Interviewer: What surface of the target does this binder cover?

Designer: The target is the ribonuclease VapC from Mycobacteriaceae, and the binder, a nanobody, covers a mostly helical patch where hydrophobic side chains lie alongside acidic ones. All structures and outcomes here are computed predictions, and none is confirmed by experiment.

Interviewer: These are the sequences, each numbered sequentially, with no antibody numbering scheme.

Target: MIYLDTSAMVKLVVAEPESEELIDWLNERLTHDPIVTSIIGRVELHRAALRAGAEAMAAAREVLDGVDTLVLTEPIAALAGTMVPAELRTLDALHLATAEIHREGLTAICAYDRRLVDAARARKLPVVAPGASV

Starting nanobody: QVQLVETGGGLVQPGGSLRLSCAASGFNFSARYMGWARQVPGKGLEWVSYILLSIFKFYQDSVKGRFTISRDNAKSTVYLQMNSLKPEDTAVYYCATSRPPPGGGGGFDSWGQGTQVTVSS

The two are predicted to dock like this:
């Protein structure tokens, strides 16, 4: 499975500097791995698209119809509540905990928020940010 | 030079089917939104469908369930399978490409020459 956080999904809905390289990276892997997100990612993407306008909302709906949604379970919520570092925002901790619980099935986590990326690396999760600069 | 060449248009009876093809060259096809727009007689240009990757497929409401967009990145080709055709689908169909989503302001940025689809008894 390839897990997309909200920052990655936004790059499919709105053209950003990293969008082309993310799309190229996904194209190479789609035949082997389904794309997934969490219910948190769905909520966050809708809210980001609401700010960006009606066209972004339509695109967000279609992207979310094309990905599978991992269920927010009680074990995921419990893990998210205690994940380090303490400075992780609640929604980032929920992304990270979802990825951790599903570790055995993950080929990659696409994320661009530096704190989430650093926390995922510290846990040795396969985090990537295609097209991100140093 | 961006080139988009449509084929597969023609005359068909109501309820019939056609498959449009668009051969693309001169750009990074796999990283682009690919799509179809149509010029209906007496109306402006309207989008019909677009696709990103192989899995994110968008349709105008009037064609949902009847039309299917697909792409073959190895052949740099995008397709539109049109089923249950209606007289209202009569138009010139254009293949197009875009970096931003076509609904994201500005629409498609490159176009083919178009292919005529006529749905008539």
């Amino acid at each position: 499975m390839i897990y997309l956080d909200t920052s990655a999904m936004v790059k499919l809905v709105v053209a950003e500097p990293e969008s082309e390289e993310l799309i190229d990276w996904l194209n190479e892997r789609l035949t082997h791995d389904p794309i997934v997100t969490s219910i948190i990612g769905r909520v966050e993407l809708h809210r980001a698209a609401l700010r960006a306008g009606a066209e972004a909302m339509a695109a967000a709906r279609e992207v979310l119809d094309g990905v599978d949604t991992l269920v927010l379970t009680e074990p995921i919520a419990a893990l998210a509540g205690t994940m380090v570092p303490a400075e992780l925002r609640t929604l980032d901790a929920l992304h990270l905990a979802t990825a951790e619980i599903h570790r055995e099935g993950l080929t990659a986590i696409c994320a661009y928020d530096r704190r989430l990326v650093d926390a995922a690396r510290a846990r040795k999760l396969p985090v990537v940010a295609p097209g991100a600069s140093v | 030079q961006v080139q988009l060449v449509e084929t597969g248009g023609g005359l068909v009876q109501p309820g019939g089917s056609l498959r449009l093809s668009c051969a693309a060259s001169g750009f990074n096809f796999s990283a682009r939104y690919m799509g179809w727009a149509r010029q209906v007689p007496g109306k402006g240009l309207e989008w019909v469908s677009y696709i990103l990757l192989s899995i994110f497929k968008f349709y105008q409401d009037s064609v949902k369930g009847r039309f299917t967009i697909s792409r073959d990145n190895a052949k740099s080709t995008v397709y539109l399978q049109m089923n249950s055709l209606k007289p209202e689908d009569t138009a010139v169909y254009y293949c197009a490409t875009s970096r931003p989503p076509p609904g994201g302001g500005g629409g498609f940025d490159s176009w083919g020459q178009g292919t005529q689809v006529t749905v008539s008894s």

How do they meet?

Designer: In the binder's CDR2 loop, Leu52, Leu53 and Phe56 cover hydrophobic target residues including Leu12, Ile23, Leu26 and Val63. CDR1 supplies hydrogen bonds, and Arg99 in CDR3 forms a salt bridge with target Glu20. Each mutant is compared with the baseline, the best binder so far.

Interviewer: What happens with p.Asn28Ser and p.Leu52Ala?

Designer: The pair is predicted to impair binding severely. In the baseline, binder Asn28 hydrogen-bonds to target Glu20 and Asp24, while binder Leu52 rests against target Leu12 and Ile23. Shorter side chains may fail to reach these partners, but the mutant has no reliable bound structure to show it.

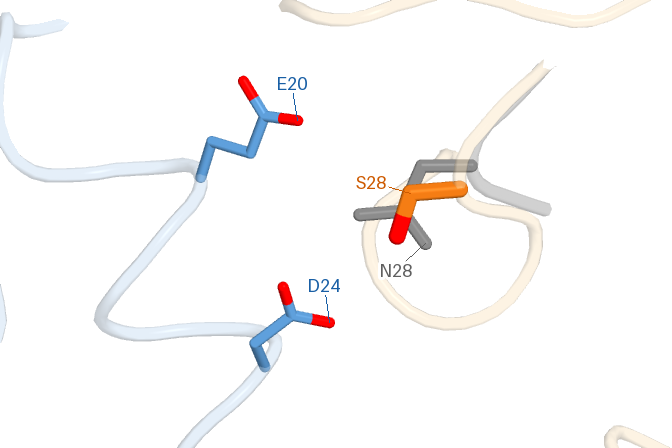
The p.Asn28Ser substitution, with the old side chain in gray, the new one in orange, and target Glu20 and Asp24 in blue. Dashes in these pictures mark polar contacts in a single prediction; the text follows the consensus of the predictions, so the two can differ.

Interviewer: And p.Ser30Gly with p.Leu52Ile?

Designer: Predicted binding is greatly impaired, and the nanobody's placement becomes uncertain. Binder Ser30 bonds to target Asn27 through its backbone, which glycine could still do, although it may loosen CDR1. Isoleucine reshapes the side chain facing target Leu12 and Ile23. Either substitution could be responsible.

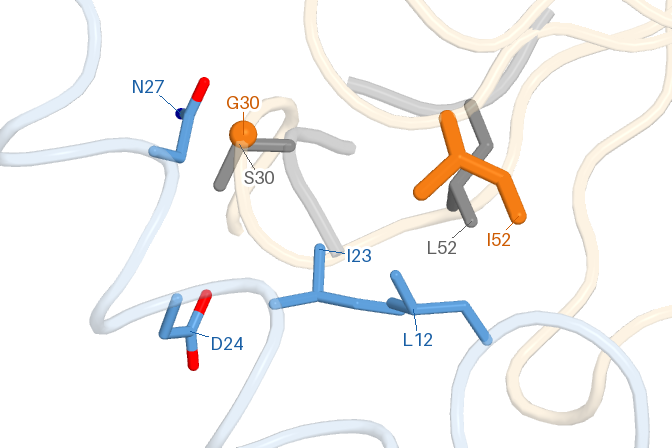
The p.Ser30Gly and p.Leu52Ile substitutions, with target Leu12, Ile23, Asp24 and Asn27.

Interviewer: What about p.Leu52Met with p.Pro101Lys?

Designer: These are also expected to impair binding sharply, with no dependable complex to inspect. Methionine is longer and more flexible than the leucine it replaces. In CDR3, lysine puts a charge where a rigid proline touches target Val13. Both plausibly disturb hydrophobic packing.

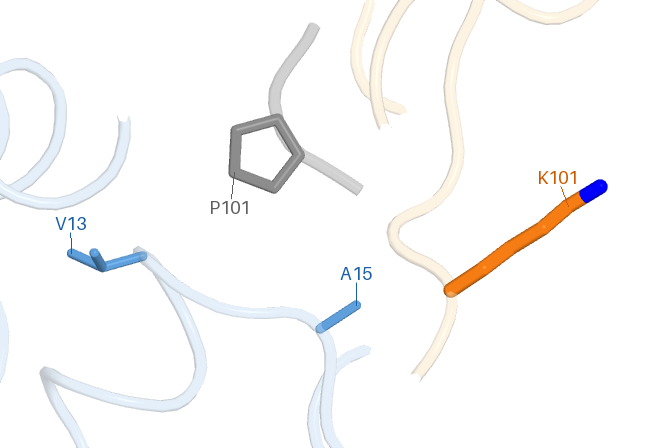
The p.Pro101Lys substitution overlaid on the baseline pose, with target Val13 and Ala15.

Interviewer: How does p.Ala31Val fare?

Designer: It is predicted to improve binding, and this mutant becomes the baseline. Alanine at this CDR1 position touches only target Glu20, whereas valine also reaches Ile23 and Asp24 on the next helical turn. Covering more of the helix seems to outweigh the loss of the hydrogen bond from binder Asn28 to target Asp24.

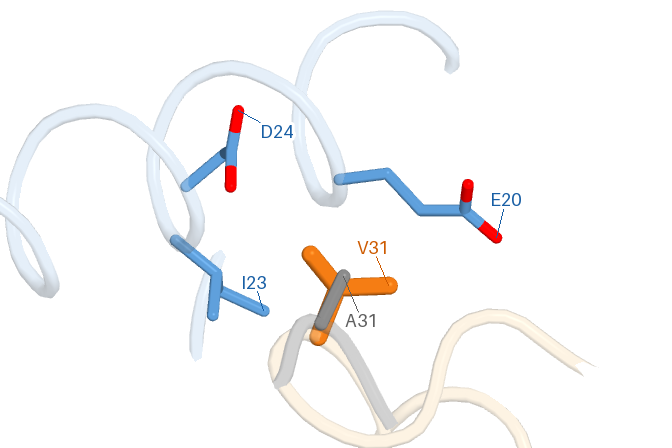
The p.Ala31Val substitution, with target Glu20, Ile23 and Asp24.

Interviewer: What do p.Tyr33Phe and p.Leu53Gly do?

Designer: They strongly impair predicted binding. Phenylalanine lacks the hydroxyl that lets binder Tyr33 bond to the backbone of target Leu12. Glycine removes a side chain that lies against target Ile23, Leu26, Asn27 and Leu30. Both losses could matter, though the mutant's binding arrangement is unresolved.

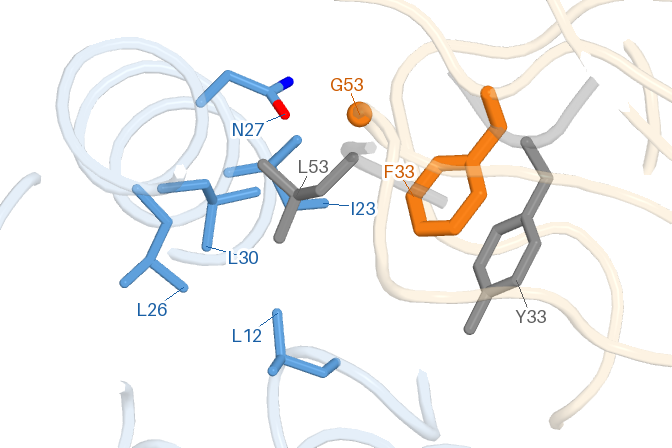
The p.Leu53Gly and p.Tyr33Phe substitutions, with target Leu12, Ile23, Leu26, Asn27 and Leu30.

Interviewer: And p.Ile55Thr with p.Gly103Phe?

Designer: This combination is predicted to impair binding, so the baseline stands. Binder residue 55 trades target Ile35 for Leu30. In CDR3, Phe103 reaches target Ala59 and Glu62, where glycine has no stable contact, and binder Phe56 picks up target Ile35. However, binder Val31, Leu52 and Phe58 lose target Asp24, Ile23 and Ala59, respectively. The added contacts may come at the expense of the existing fit.

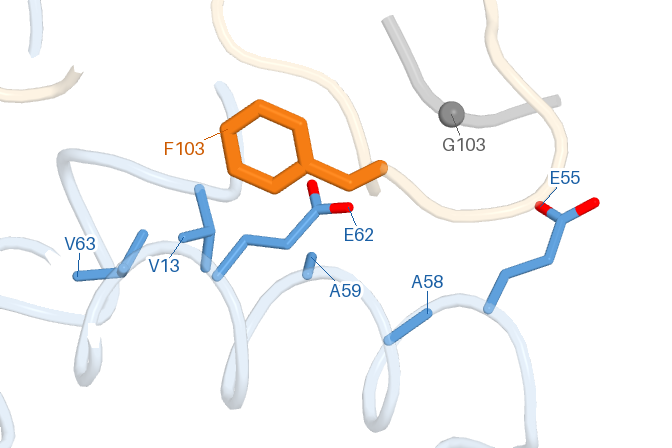
The p.Gly103Phe substitution, with target Val13, Glu55, Ala58, Ala59, Glu62 and Val63.

Interviewer: What about p.Ile55Leu with p.Gly105Glu?

Designer: Predicted binding improves, and both substitutions join the baseline. Binder Leu55 sits against target Gly66 instead of Ile35, while binder Glu105, like the glycine before it, has no persistent partner. Elsewhere, binder Pro101 gains target Ala56 and binder Phe58 loses target Ala59. Leucine may suit the shallow surface at a glycine, but neither substitution can take the credit alone.

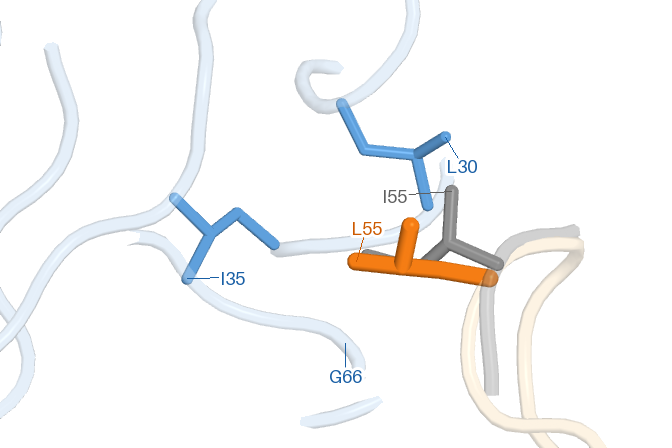
The p.Ile55Leu substitution, with target Leu30, Ile35 and Gly66.

Interviewer: How do p.Val31His and p.Gly104His compare with that baseline?

Designer: They are predicted to impair binding heavily, leaving no trustworthy placement. Histidine may be too bulky for the spot valine fills against target Glu20, Ile23 and Asp24. Binder Gly104 only grazes target Glu55, but a side chain there could crowd the interface or restrict CDR3.

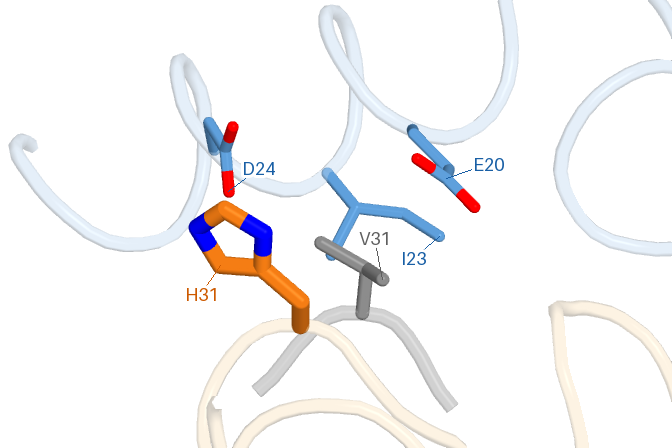
The p.Val31His substitution, with target Glu20, Ile23 and Asp24.

Interviewer: What does p.Leu52Ile do by itself?

Designer: It is enough to impair predicted binding drastically, and the complex becomes uncertain. Isoleucine matches leucine in size but branches closer to the backbone, so the site at target Leu12 and Ile23 appears to select for shape as well as hydrophobicity. That also fits the alanine and methionine mutants, although each carries a second substitution.

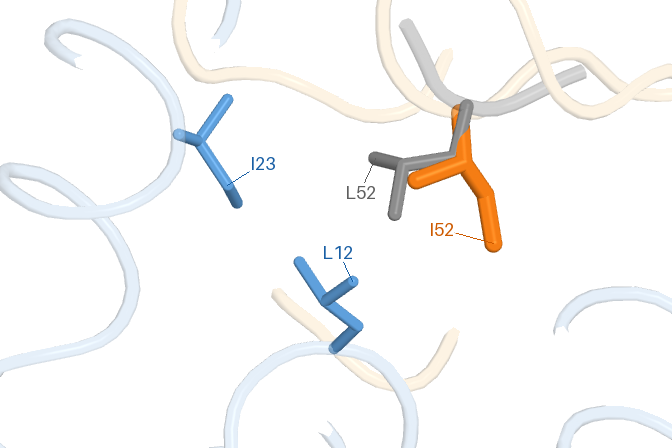
The p.Leu52Ile substitution, with target Leu12 and Ile23.

Interviewer: And p.Ser30Asn with p.Pro100Arg?

Designer: The prediction is badly impaired binding, without a settled pose. In the baseline, binder Pro100 lies along target Leu12, Val13, Val14 and Ala15, and shares a backbone-to-backbone hydrogen bond with that alanine. A long, charged arginine probably suits this snug, nonpolar site poorly. Asparagine might also disturb the CDR1 backbone bond to target Asn27.

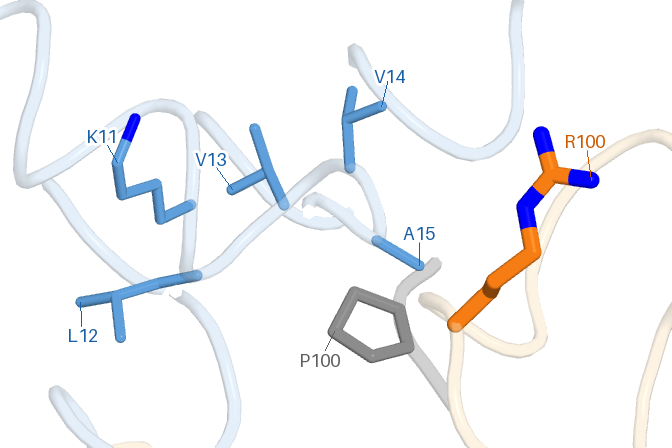
The p.Pro100Arg substitution overlaid on the baseline pose, with target Lys11, Leu12, Val13, Val14 and Ala15.

Interviewer: What comes of p.Leu55Ser with p.Phe58Lys?

Designer: Together they are expected to impair binding greatly. Serine offers less surface to target Gly66, and lysine replaces a ring that rests on target Glu62. Lysine near glutamate sounds attractive, but no credible complex emerges to support a salt bridge. Lost packing at either CDR2 position is a possible cause.

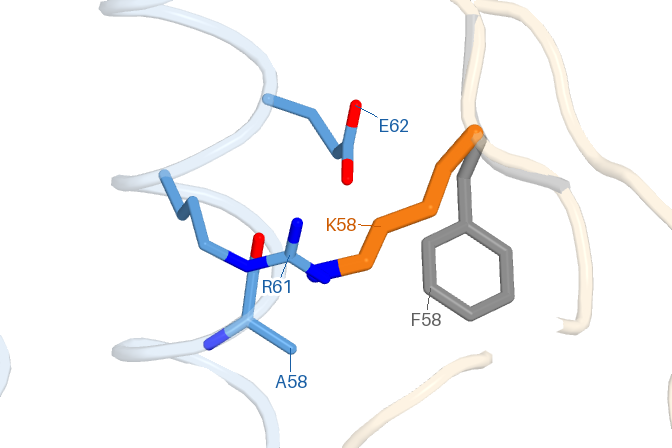
The p.Phe58Lys substitution overlaid on the baseline pose, with target Ala58, Arg61 and Glu62.

Interviewer: What about p.Ser30Thr with p.Arg99Asn?

Designer: Modelled binding is severely impaired, although little changes locally. Binder Thr30 keeps the backbone bond to target Asn27. Binder Arg99 only brushes target Ala15 in this baseline, and its replacement only brushes target Glu20. The losses lie elsewhere: binder Leu52 and Pro100 both leave target Leu12, and the proline also leaves target Val13. One or both substitutions may shift the loops.

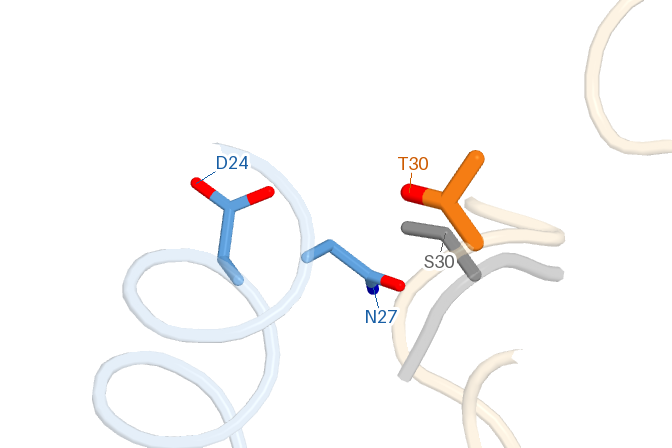
The p.Ser30Thr substitution, with target Asp24 and Asn27.

Interviewer: And p.Ser54Asp with p.Phe58Tyr?

Designer: This pair is predicted to improve binding, and both are carried into the baseline. Binder residue 54 makes only marginal contact with target Leu30 before and after, while binder Tyr58 rests on target Glu62 as phenylalanine does. Both substitutions add polarity to CDR2, but the contacts do not explain the gain.

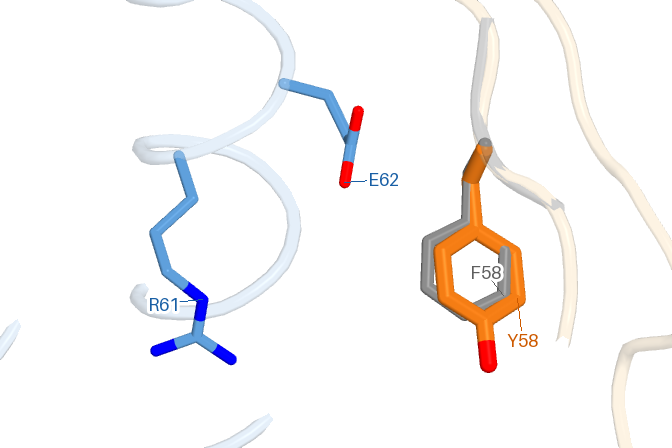
The p.Phe58Tyr substitution, with target Arg61 and Glu62.

Interviewer: How does p.Tyr33Phe fare with p.Arg99Tyr?

Designer: A large impairment of binding is predicted. Binder Phe33 loses the hydrogen bond to target Leu12 and scarcely reaches it. Binder Tyr99 settles against target Ala15 and binder Leu55 gains target Ile35, but binder Val31 loses target Asp24, and binder Pro100 loses target Leu12 and Val13. Both mutants lacking the Tyr33 hydroxyl fare poorly, as do both lacking Arg99, though neither change appears alone.

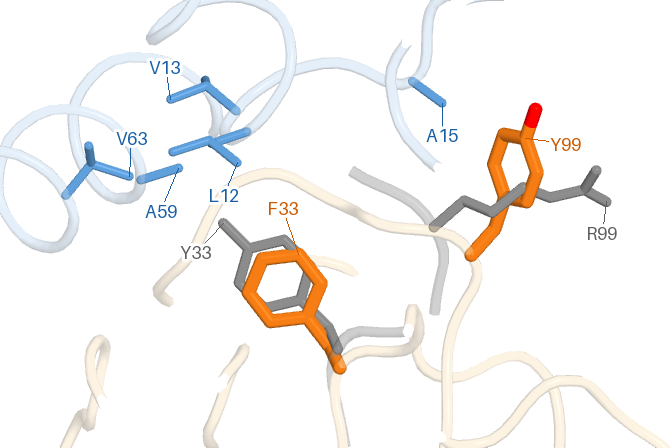
The p.Arg99Tyr and p.Tyr33Phe substitutions, with target Leu12, Val13, Ala15, Ala59 and Val63.

Interviewer: What does p.Pro100Gly do?

Designer: It is predicted to impair binding sharply. Proline's packing from target Leu12 to Ala15 and its backbone hydrogen bond give way to a faint contact with Ala15. Binder Pro101 moves from target Glu55 and Ala56 to Val13, and binder Pro102 loses target Ala59. The ring probably both fills the site and holds CDR3 in shape, which arginine would also struggle to do.

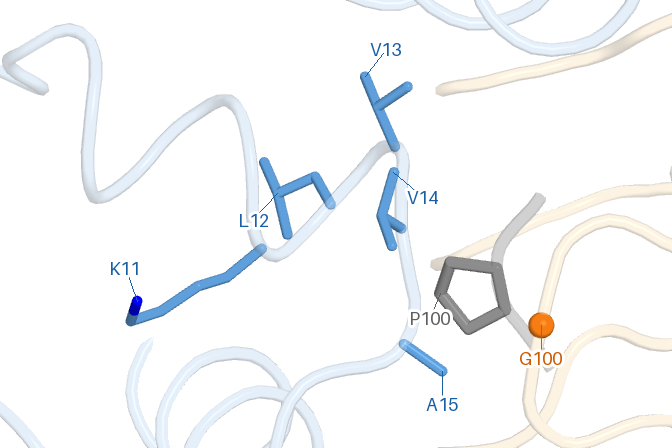
The p.Pro100Gly substitution, with target Lys11, Leu12, Val13, Val14 and Ala15.

Interviewer: Which design is best overall?

Designer: The one carrying p.Ala31Val, p.Ser54Asp, p.Ile55Leu, p.Phe58Tyr and p.Gly105Glu. Together these are predicted to improve binding greatly over the start, and the interface is modelled with confidence.

Final nanobody: QVQLVETGGGLVQPGGSLRLSCAASGFNFSVRYMGWARQVPGKGLEWVSYILLDLFKYYQDSVKGRFTISRDNAKSTVYLQMNSLKPEDTAVYYCATSRPPPGGEGGFDSWGQGTQVTVSS

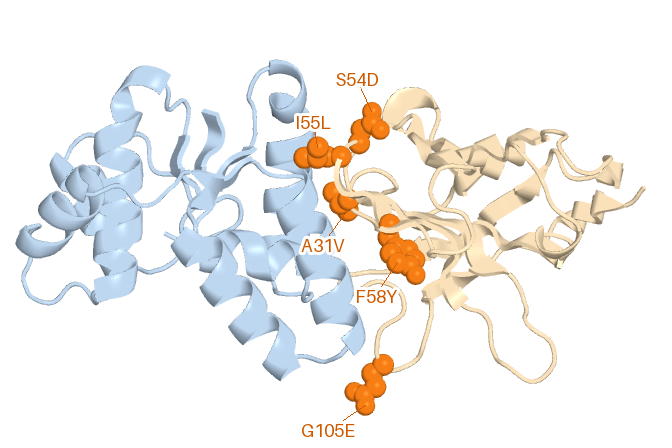
The whole final complex, with the target in pale blue, the binder in pale orange, and side chains that differ from the start as orange spheres.

Interviewer: So what does this target want from a binder?

Designer: The predictions favor closely fitted hydrophobic side chains around target Leu12 and Ile23. Single substitutions give the clearest evidence, supporting leucine at binder position 52, proline at 100 and a compact valine at 31. Binder Leu53 and Phe56 extend the hydrophobic cover, while Pro101 and Pro102 lie along the helix bearing target Ala56 and Ala59. Hydrogen bonds run from binder Tyr33 to the backbone of target Leu12, and from binder Ser30 and framework Asn73 to target Asn27.

With less certainty, since the evidence comes from pairs, the predictions favor keeping binder Tyr33 and Arg99, with leucine at 55 and an aromatic ring at 58. They disfavor reshaping Leu52, even conservatively, or making position 100 flexible, and they suggest avoiding trimmed CDR2 side chains and added bulk that displaces existing packing.